Substitutions in a nanobody against a CYTH-like phosphatase

Target, a CYTH-like phosphatase from unclassified Caudoviricetes (possibly one domain of it): MALEIERRWLIDLDKVPSGLISNENTVYIRQFYDKDKVRFRYQKNRTDNNVTCFKTIKTGEGLVRTENENIISVEIFLQKYEESSAPEMVIKERVKIPFHDVIIELDRFYYLGDLVIAEIEFPDEVSANNFTNIPDWFGKEITNEKGLSNYDLFVKINKE

Starting nanobody, numbered sequentially along the chain: QVQLQESGGGLVQAGGSLRLSCAASGRTLGDDILGWFRQAPGTEREFVAAILWDTGTAYYADSVKGRFTISIDKAKNTVYLQMNSLKPEDTAVYYCAADIRGGNRRGYDYWGQGTQVTVSS

In silico complex, binder last:
Amino acid sequence: MALEIERRWLIDLDKVPSGLISNENTVYIRQFYDKDKVRFRYQKNRTDNNVTCFKTIKTGEGLVRTENENIISVEIFLQKYEESSAPEMVIKERVKIPFHDVIIELDRFYYLGDLVIAEIEFPDEVSANNFTNIPDWFGKEITNEKGLSNYDLFVKINKE
Amino acid sequence: QVQLQESGGGLVQAGGSLRLSCAASGRTLGDDILGWFRQAPGTEREFVAAILWDTGTAYYADSVKGRFTISIDKAKNTVYLQMNSLKPEDTAVYYCAADIRGGNRRGYDYWGQGTQVTVSS
Repeated sequence: MALEIERRWLIDLDKVPSGLISNENTVYIRQFYDKDKVRFRYQKNRTDNNVTCFKTIKTGEGLVRTENENIISVEIFLQKYEESSAPEMVIKERVKIPFHDVIIELDRFYYLGDLVIAEIEFPDEVSANNFTNIPDWFGKEITNEKGLSNYDLFVKINKE
Repeated sequence: QVQLQESGGGLVQAGGSLRLSCAASGRTLGDDILGWFRQAPGTEREFVAAILWDTGTAYYADSVKGRFTISIDKAKNTVYLQMNSLKPEDTAVYYCAADIRGGNRRGYDYWGQGTQVTVSS
């Protein structure tokens, strides 16, 4: 079990500087949650088509969360999908953008009204709180906003 | 906009084999999940096997594991179900289904019309 310290912002894709998004730094992600709120993720690297799957449990909200993540086989991912009655998945493309001493993870969600979210993970709370070099193309900070977590989006698309 | 067409069903004696095909048309498959389901009269539809198109990784229901094999031919945009050591309990209408990115994103949103498999004792 590890701490995840993360800040999040809404992004207008039209404001993202040209050249930051390419297949070379992009991963394709599909994910769903089971009845116990365990997340199963399929992740494909667009450069080499390498696939990694994850089983993840996150607890908490906002800046600091507890995370337990394990690599699982593609077969286990598919097993859990079928056992969960093949729910609608949250689908996104993630681009990793180096920025000073951090990495911006820019998520472009499919089928969610052009939703784009940037995330930055920090080694500790002090680093997160001291990060003030916010790119001018970042929008509203949503670190503490409810309703925009991957789980919240998953629940929303499966209720409709 | 995707269409699934099953074929290969029929009557076979217990212990025999059949190969079902499911041809997909309307788009090239990619990051999609294809599955086989079956339904006997008076029962709920049950999962048989699934395959991730991109990796070829398969998962099977316990009732068919070791006897059935799901496979793909990417050039023909087709999924197969090889059914060996068939039992009367395998008698059902078999459906091909797909979770296709770019559709309505409703899990298995696309279904074929089904093909009857009858296993006689």

All structures and binding effects described here were computed, and none was measured experimentally.

1. The first variant changed binder Thr55 to Val in CDR2, where threonine lay against target Val51. Predicted binding rose sharply relative to the starting design. Valine kept the contact, and replacing a hydroxyl with a methyl group probably suited this nonpolar neighbor. The variant became the reference.

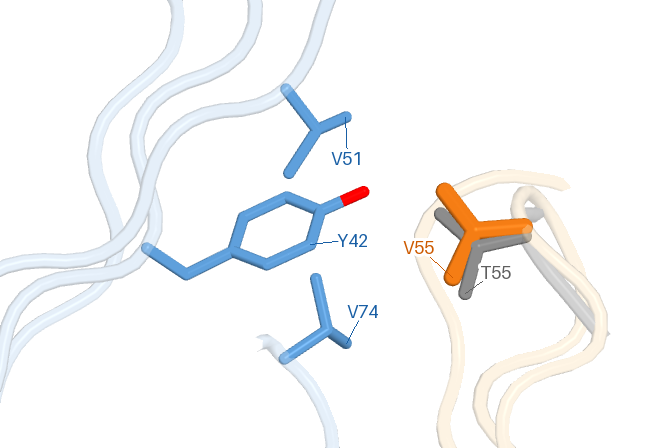
Thr55 to Val near target Tyr42, Val51 and Val74, with the old side chain gray, the new one orange and target residues blue. Each close-up shows one of several predicted models, with close polar atoms joined by dashes; the text goes by what most predictions agree on, which may be fewer bonds.

2. Binder Ile33, in CDR1, rested on the helical target residues Leu78 and Tyr81 and was changed to Trp. The predicted affinity trailed far behind that of the reference. Tryptophan also reached target Arg30, Phe77 and Met89, but the binder shifted, and its Asp99 and Tyr108 lost contacts with target Tyr81. The ring was probably too bulky.

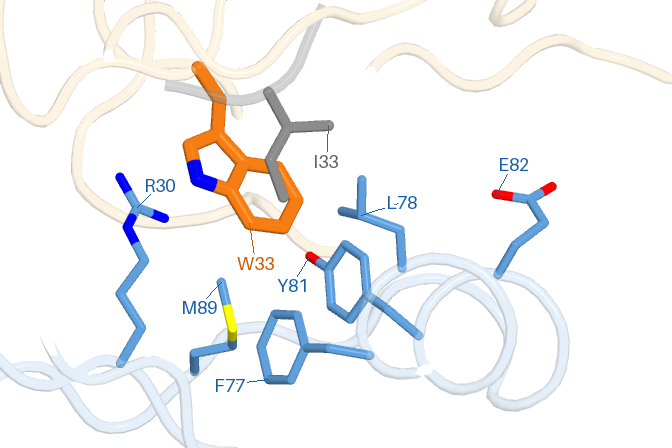
Ile33 to Trp among target Arg30, Phe77, Leu78, Tyr81 and Met89.

3. This variant combined Asp31 to Glu, Ile33 to Glu, Gly103 to Leu and Gly107 to Ser. Asp31 had formed salt bridges with target Lys44 and Arg46, and Ile33 had covered Leu78 and Tyr81. In CDR3, Gly103 had no stable partner, while Gly107 shared a backbone hydrogen bond with target Ala86. After these substitutions, predicted affinity was lower. The binder docked differently, with Glu33 taking over the salt bridges and Leu103 occupying the hydrophobic patch. A charge at position 33 may have favored this rearrangement.

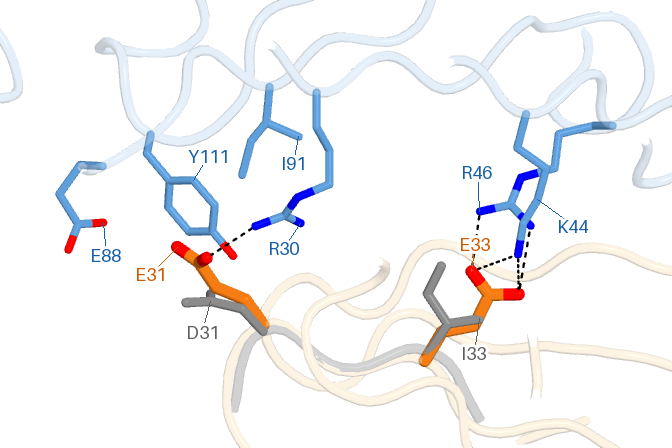
Asp31 to Glu and Ile33 to Glu, superimposed near target Arg30, Lys44, Arg46 and Glu88.

4. Asp32 to Arg, Thr57 to Arg, Tyr59 to His and Gly103 to Phe were made together. Asp32 had grazed target Arg30, and Gly103 had no steady contact. In CDR2, Thr57 had touched target Val74 and Glu75, and Tyr59 had spanned Leu78, Gln79 and Glu82. The combination was predicted to bind much worse. No reliable binding arrangement emerged, so the cause could not be assigned.

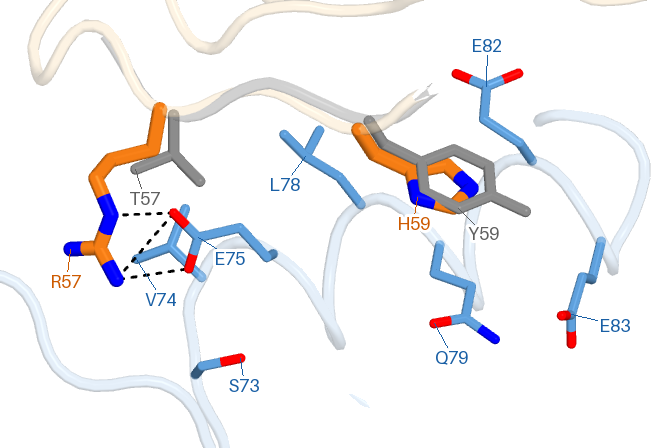
Tyr59 to His and Thr57 to Arg beside target Val74, Glu75, Leu78, Gln79 and Glu82.

5. The next substitutions were Ile51 to Val, Tyr59 to Leu, Asp99 to Asn and Gly102 to Arg. Ile51 and Gly102 had brushed target Leu78 and Tyr111, respectively. Tyr59 had lain along the target helix, and Asp99 had made a salt bridge to target Arg30 and a hydrogen bond to Tyr81. Binding was expected to be far poorer. The complex could not be modelled with confidence, though losing the Asp99 charge or the Tyr59 ring may have contributed.

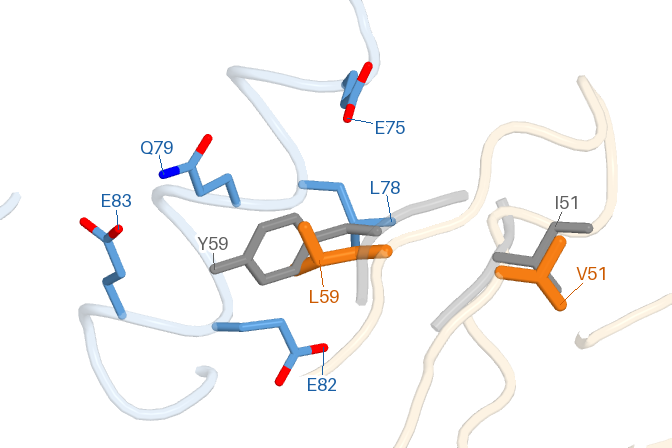
Tyr59 to Leu and Ile51 to Val near target Glu75, Leu78, Gln79 and Glu82.

6. Leu52 to Phe was paired with Thr57 to Ser, both in CDR2. Leu52 had contacted target Tyr42 and Leu78, and Thr57 had contacted Val74 and Glu75. Predicted binding stayed about level. Phenylalanine added target Arg30, Val74 and Phe77, while serine retained only Val74. The effects may have been small or offsetting, and the reference was kept.

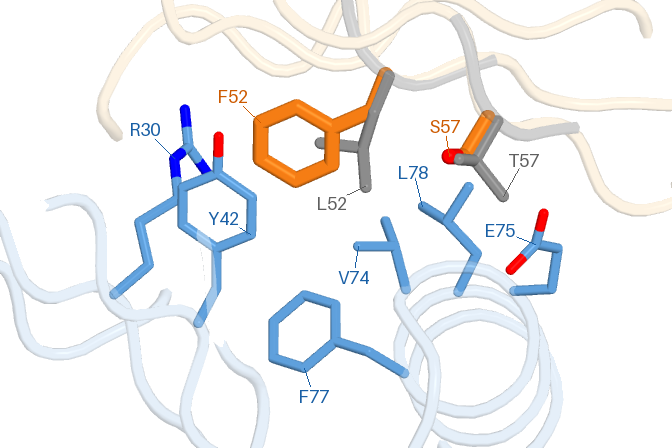
Leu52 to Phe and Thr57 to Ser with target Arg30, Tyr42, Val74, Glu75, Phe77 and Leu78.

7. Leu52 to Phe was next combined with Arg101 to Gly. Leu52 had touched target Tyr42 and Leu78, while Arg101, in CDR3, had leaned on Tyr110 and Tyr111. The predicted affinity exceeded that of the reference. Phe52 again made its broader contacts, and new backbone hydrogen bonds joined Gly101 to target Tyr28 and Asp99 to target Arg30. Glycine may have let the loop settle closer, although neither substitution was tested alone. Both were carried forward.

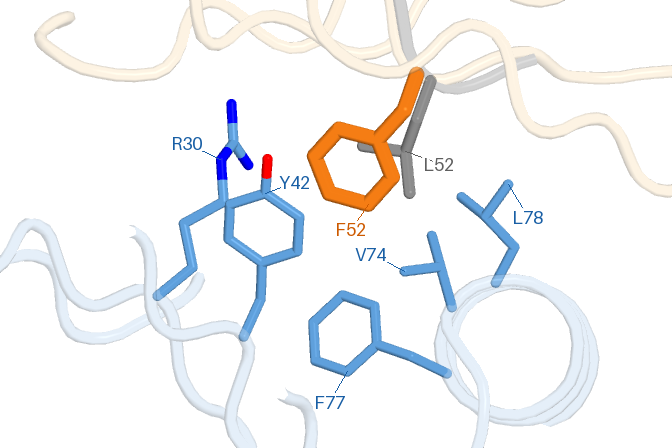
Leu52 to Phe among target Arg30, Tyr42, Val74, Phe77 and Leu78.

8. Binder Gly107, which lightly touched target Tyr81, Ala86, Pro87 and Glu88, was changed to Ser. Afterward, predicted affinity was essentially the same. Serine hydrogen-bonded to target Ala86 and Glu88, but binder Tyr108 lost its packing on Tyr81, perhaps cancelling any benefit. Glycine was retained.

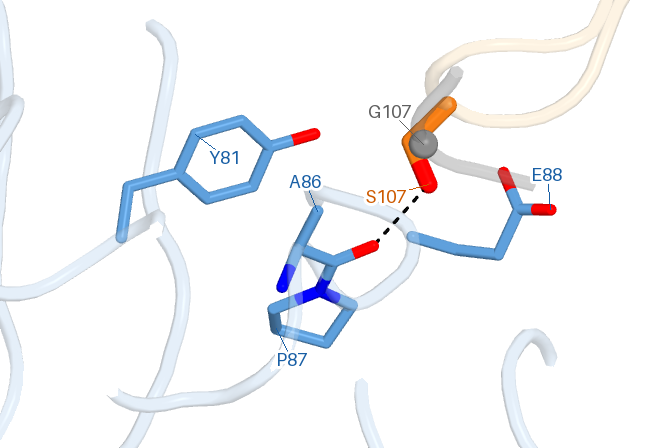
Gly107 to Ser beside target Tyr81, Ala86, Pro87 and Glu88.

9. This variant carried Phe52 to His, Tyr59 to Phe, Gly102 to Ser and Gly103 to Lys. Phe52 and Tyr59 had flanked target Leu78, while the glycines had skimmed Tyr28, Tyr110 and Tyr111. The modelled binding was much weaker. The binder moved to another surface, with His52 at target Asn25 and Lys96, and Phe59 at Leu20 and Pro98. Polar histidine may have suited the original pocket poorly, but its effect was not isolated.

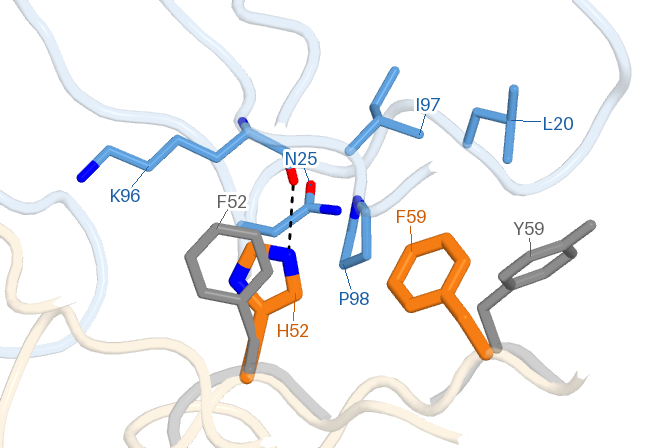
Phe52 to His and Tyr59 to Phe, superimposed near target Leu20, Asn25, Lys96 and Pro98.

10. Ile33 to Gln, Phe52 to Tyr, Asp99 to Tyr and Arg105 to Tyr were introduced together. Ile33 and Phe52 had both contacted target Arg30 and Leu78, Asp99 had bonded to Arg30 and Tyr81, and Arg105 had grazed Glu88 and Tyr111. Binding was predicted to be far poorer, and no dependable placement was found. Losing both a hydrophobic contact and a salt bridge was a plausible cause.

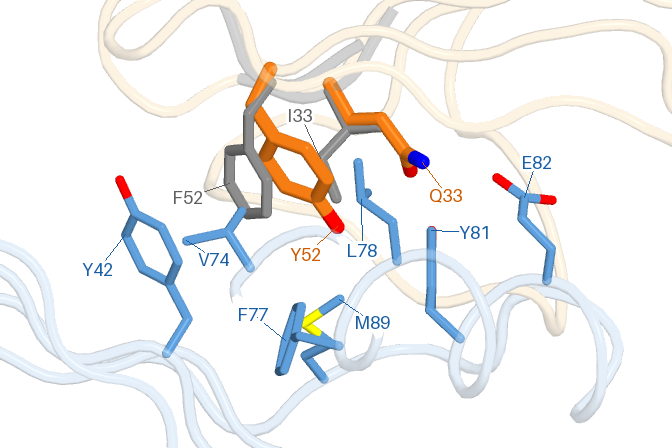
Phe52 to Tyr and Ile33 to Gln, superimposed near target Tyr42, Phe77, Leu78 and Tyr81.

11. Phe52 to Tyr was then made alone, where the ring met target Arg30, Tyr42, Val74, Phe77 and Leu78. Predicted binding held roughly steady. Tyrosine gained a hydrogen bond to Arg30 but gave up Val74 and Phe77, apparently an even trade. This suggested that it had not by itself caused the previous variant's decline. The reference kept phenylalanine.

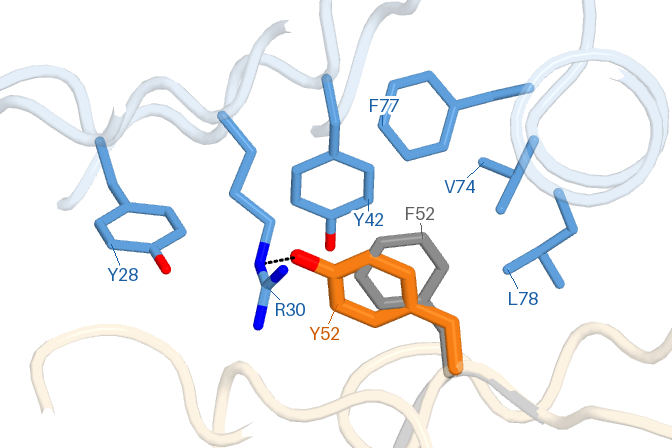
Phe52 to Tyr with target Arg30, Tyr42, Val74, Phe77 and Leu78.

12. This variant combined Leu34 to Ile, Thr57 to Ser, Ile100 to Asp and Gly103 to Val. Leu34 had no lasting target contact, Thr57 had touched target Val74 and Glu75, and Ile100 and Gly103 had brushed Arg30 and Tyr111, respectively. The predicted affinity surpassed that of the reference. Ile34 stayed clear of the target, Ser57 kept only Val74, and Asp100 still barely reached Arg30. Binder Val103 and Asn104 gained backbone hydrogen bonds to target Tyr111, suggesting a better seated CDR3. No single substitution could be credited, and all four entered the reference.

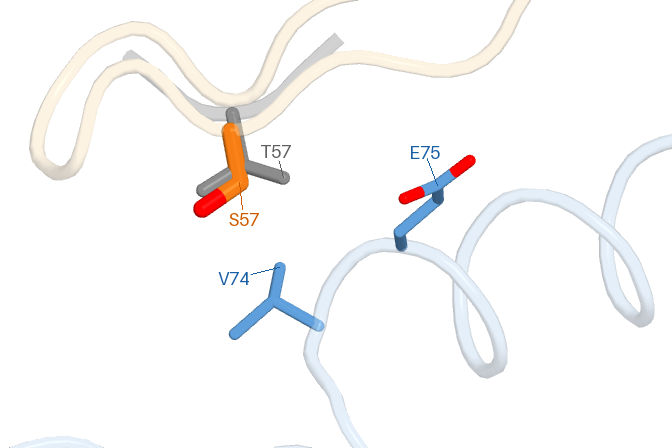
Thr57 to Ser beside target Val74 and Glu75.

13. Binder Tyr108, in CDR3, was changed to Asn. Its ring had rested on target Tyr81, Glu82 and Ala86, with a hydrogen bond to Glu82. After the substitution, predicted affinity was much lower. Asparagine made no steady contact, and binder Phe52, Val55 and Val103 each lost an interaction. The large ring probably braced the wider interface.

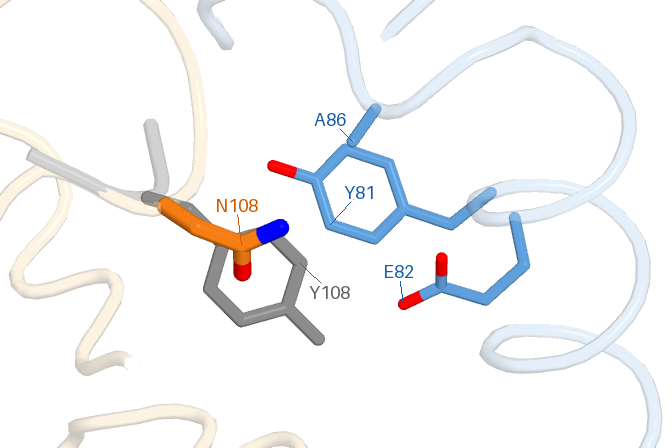
Tyr108 to Asn near target Tyr81, Glu82 and Ala86.

14. Ile33 to Phe was combined with Val55 to Trp. Ile33 had fitted against target Arg30, Leu78 and Tyr81, and Val55 against Val51. The pair was predicted to bind far worse, with no trustworthy model of the complex. Crowding at position 33 would agree with the earlier tryptophan there, but either substitution could have been responsible.

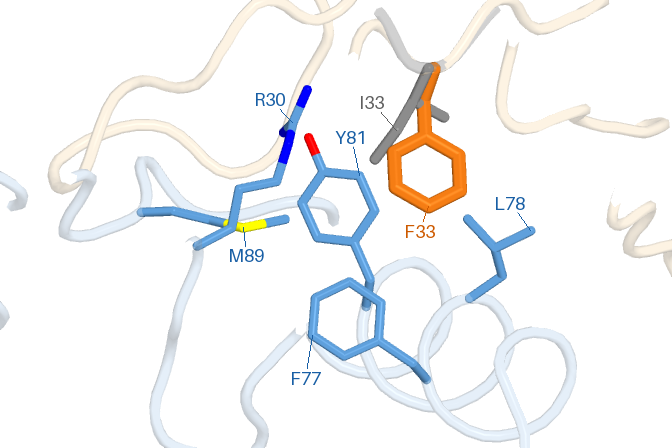
Ile33 to Phe, superimposed near target Arg30, Phe77, Leu78, Tyr81 and Met89.

15. Arg106 to Trp accompanied Tyr108 to Glu. Arg106 had formed a salt bridge with target Glu88 and touched Tyr111 and Ile157, while Tyr108 had engaged Tyr81, Glu82 and Ala86. Binding was expected to be much poorer. The binder adopted another orientation, with Trp106 only grazing target Tyr110 and Glu108 lacking a stable partner. Removing a positive charge and adding a negative one probably suited this acidic region badly, compounding the loss of the tyrosine.

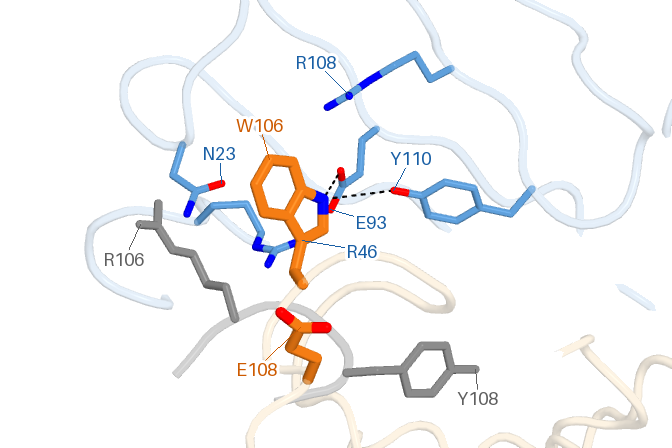
Arg106 to Trp and Tyr108 to Glu, superimposed near target Asn23, Arg46, Glu93, Arg108 and Tyr110.

16. Binder Gly107, now in faint contact with target Tyr81, was changed to Phe. Predicted binding fell steeply. The binder docked differently, placing the new ring among target Arg30, Tyr42, Phe77, Leu78, Tyr81 and Met89, the patch previously held by binder Ile33 and Phe52. The original arrangement apparently had room for serine here, but not for a large ring.

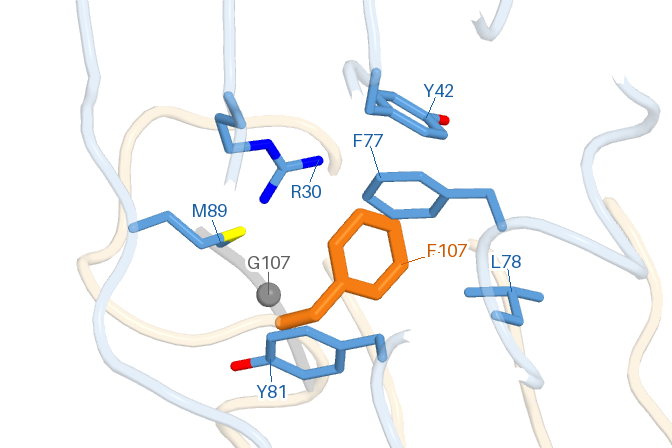
Gly107 to Phe, superimposed near target Arg30, Tyr42, Phe77, Leu78, Tyr81 and Met89.

The best design was variant 12, predicted to bind far better than the starting nanobody, with a confidently modelled interface. It carried Leu34 to Ile, Leu52 to Phe, Thr55 to Val, Thr57 to Ser, Ile100 to Asp, Arg101 to Gly and Gly103 to Val.

Final sequence: QVQLQESGGGLVQAGGSLRLSCAASGRTLGDDIIGWFRQAPGTEREFVAAIFWDVGSAYYADSVKGRFTISIDKAKNTVYLQMNSLKPEDTAVYYCAADDGGVNRRGYDYWGQGTQVTVSS

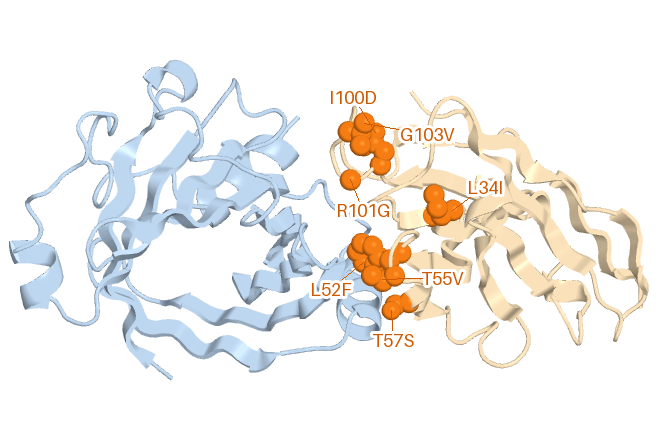
The final complex, with the target pale blue, the binder pale orange and the substituted side chains as orange spheres.

The predictions favored hydrophobic side chains of fitting size against the target helix bearing Leu78 and Tyr81: isoleucine at binder position 33, phenylalanine or tyrosine at 52, and tyrosine at 108. Tyr59 also lay on this helix and was replaced only in poorer combinations. Valine at 55, against target Val51, gave the clearest single gain.

Around this core, the favored design kept complementary charges: binder Asp31 and Asp54 at target Lys44, Asp31 also at Arg46, Asp99 at Arg30, and Arg106 at Glu88. Its CDR3 backbone, from 101 to 105, hydrogen-bonded to target Tyr28 and Tyr111. The predictions argued against bulky rings at binder positions 33 and 107, against losing Tyr108 and, less certainly, against polar residues at 33. Added contacts offered no predicted benefit when they displaced the binder from this arrangement.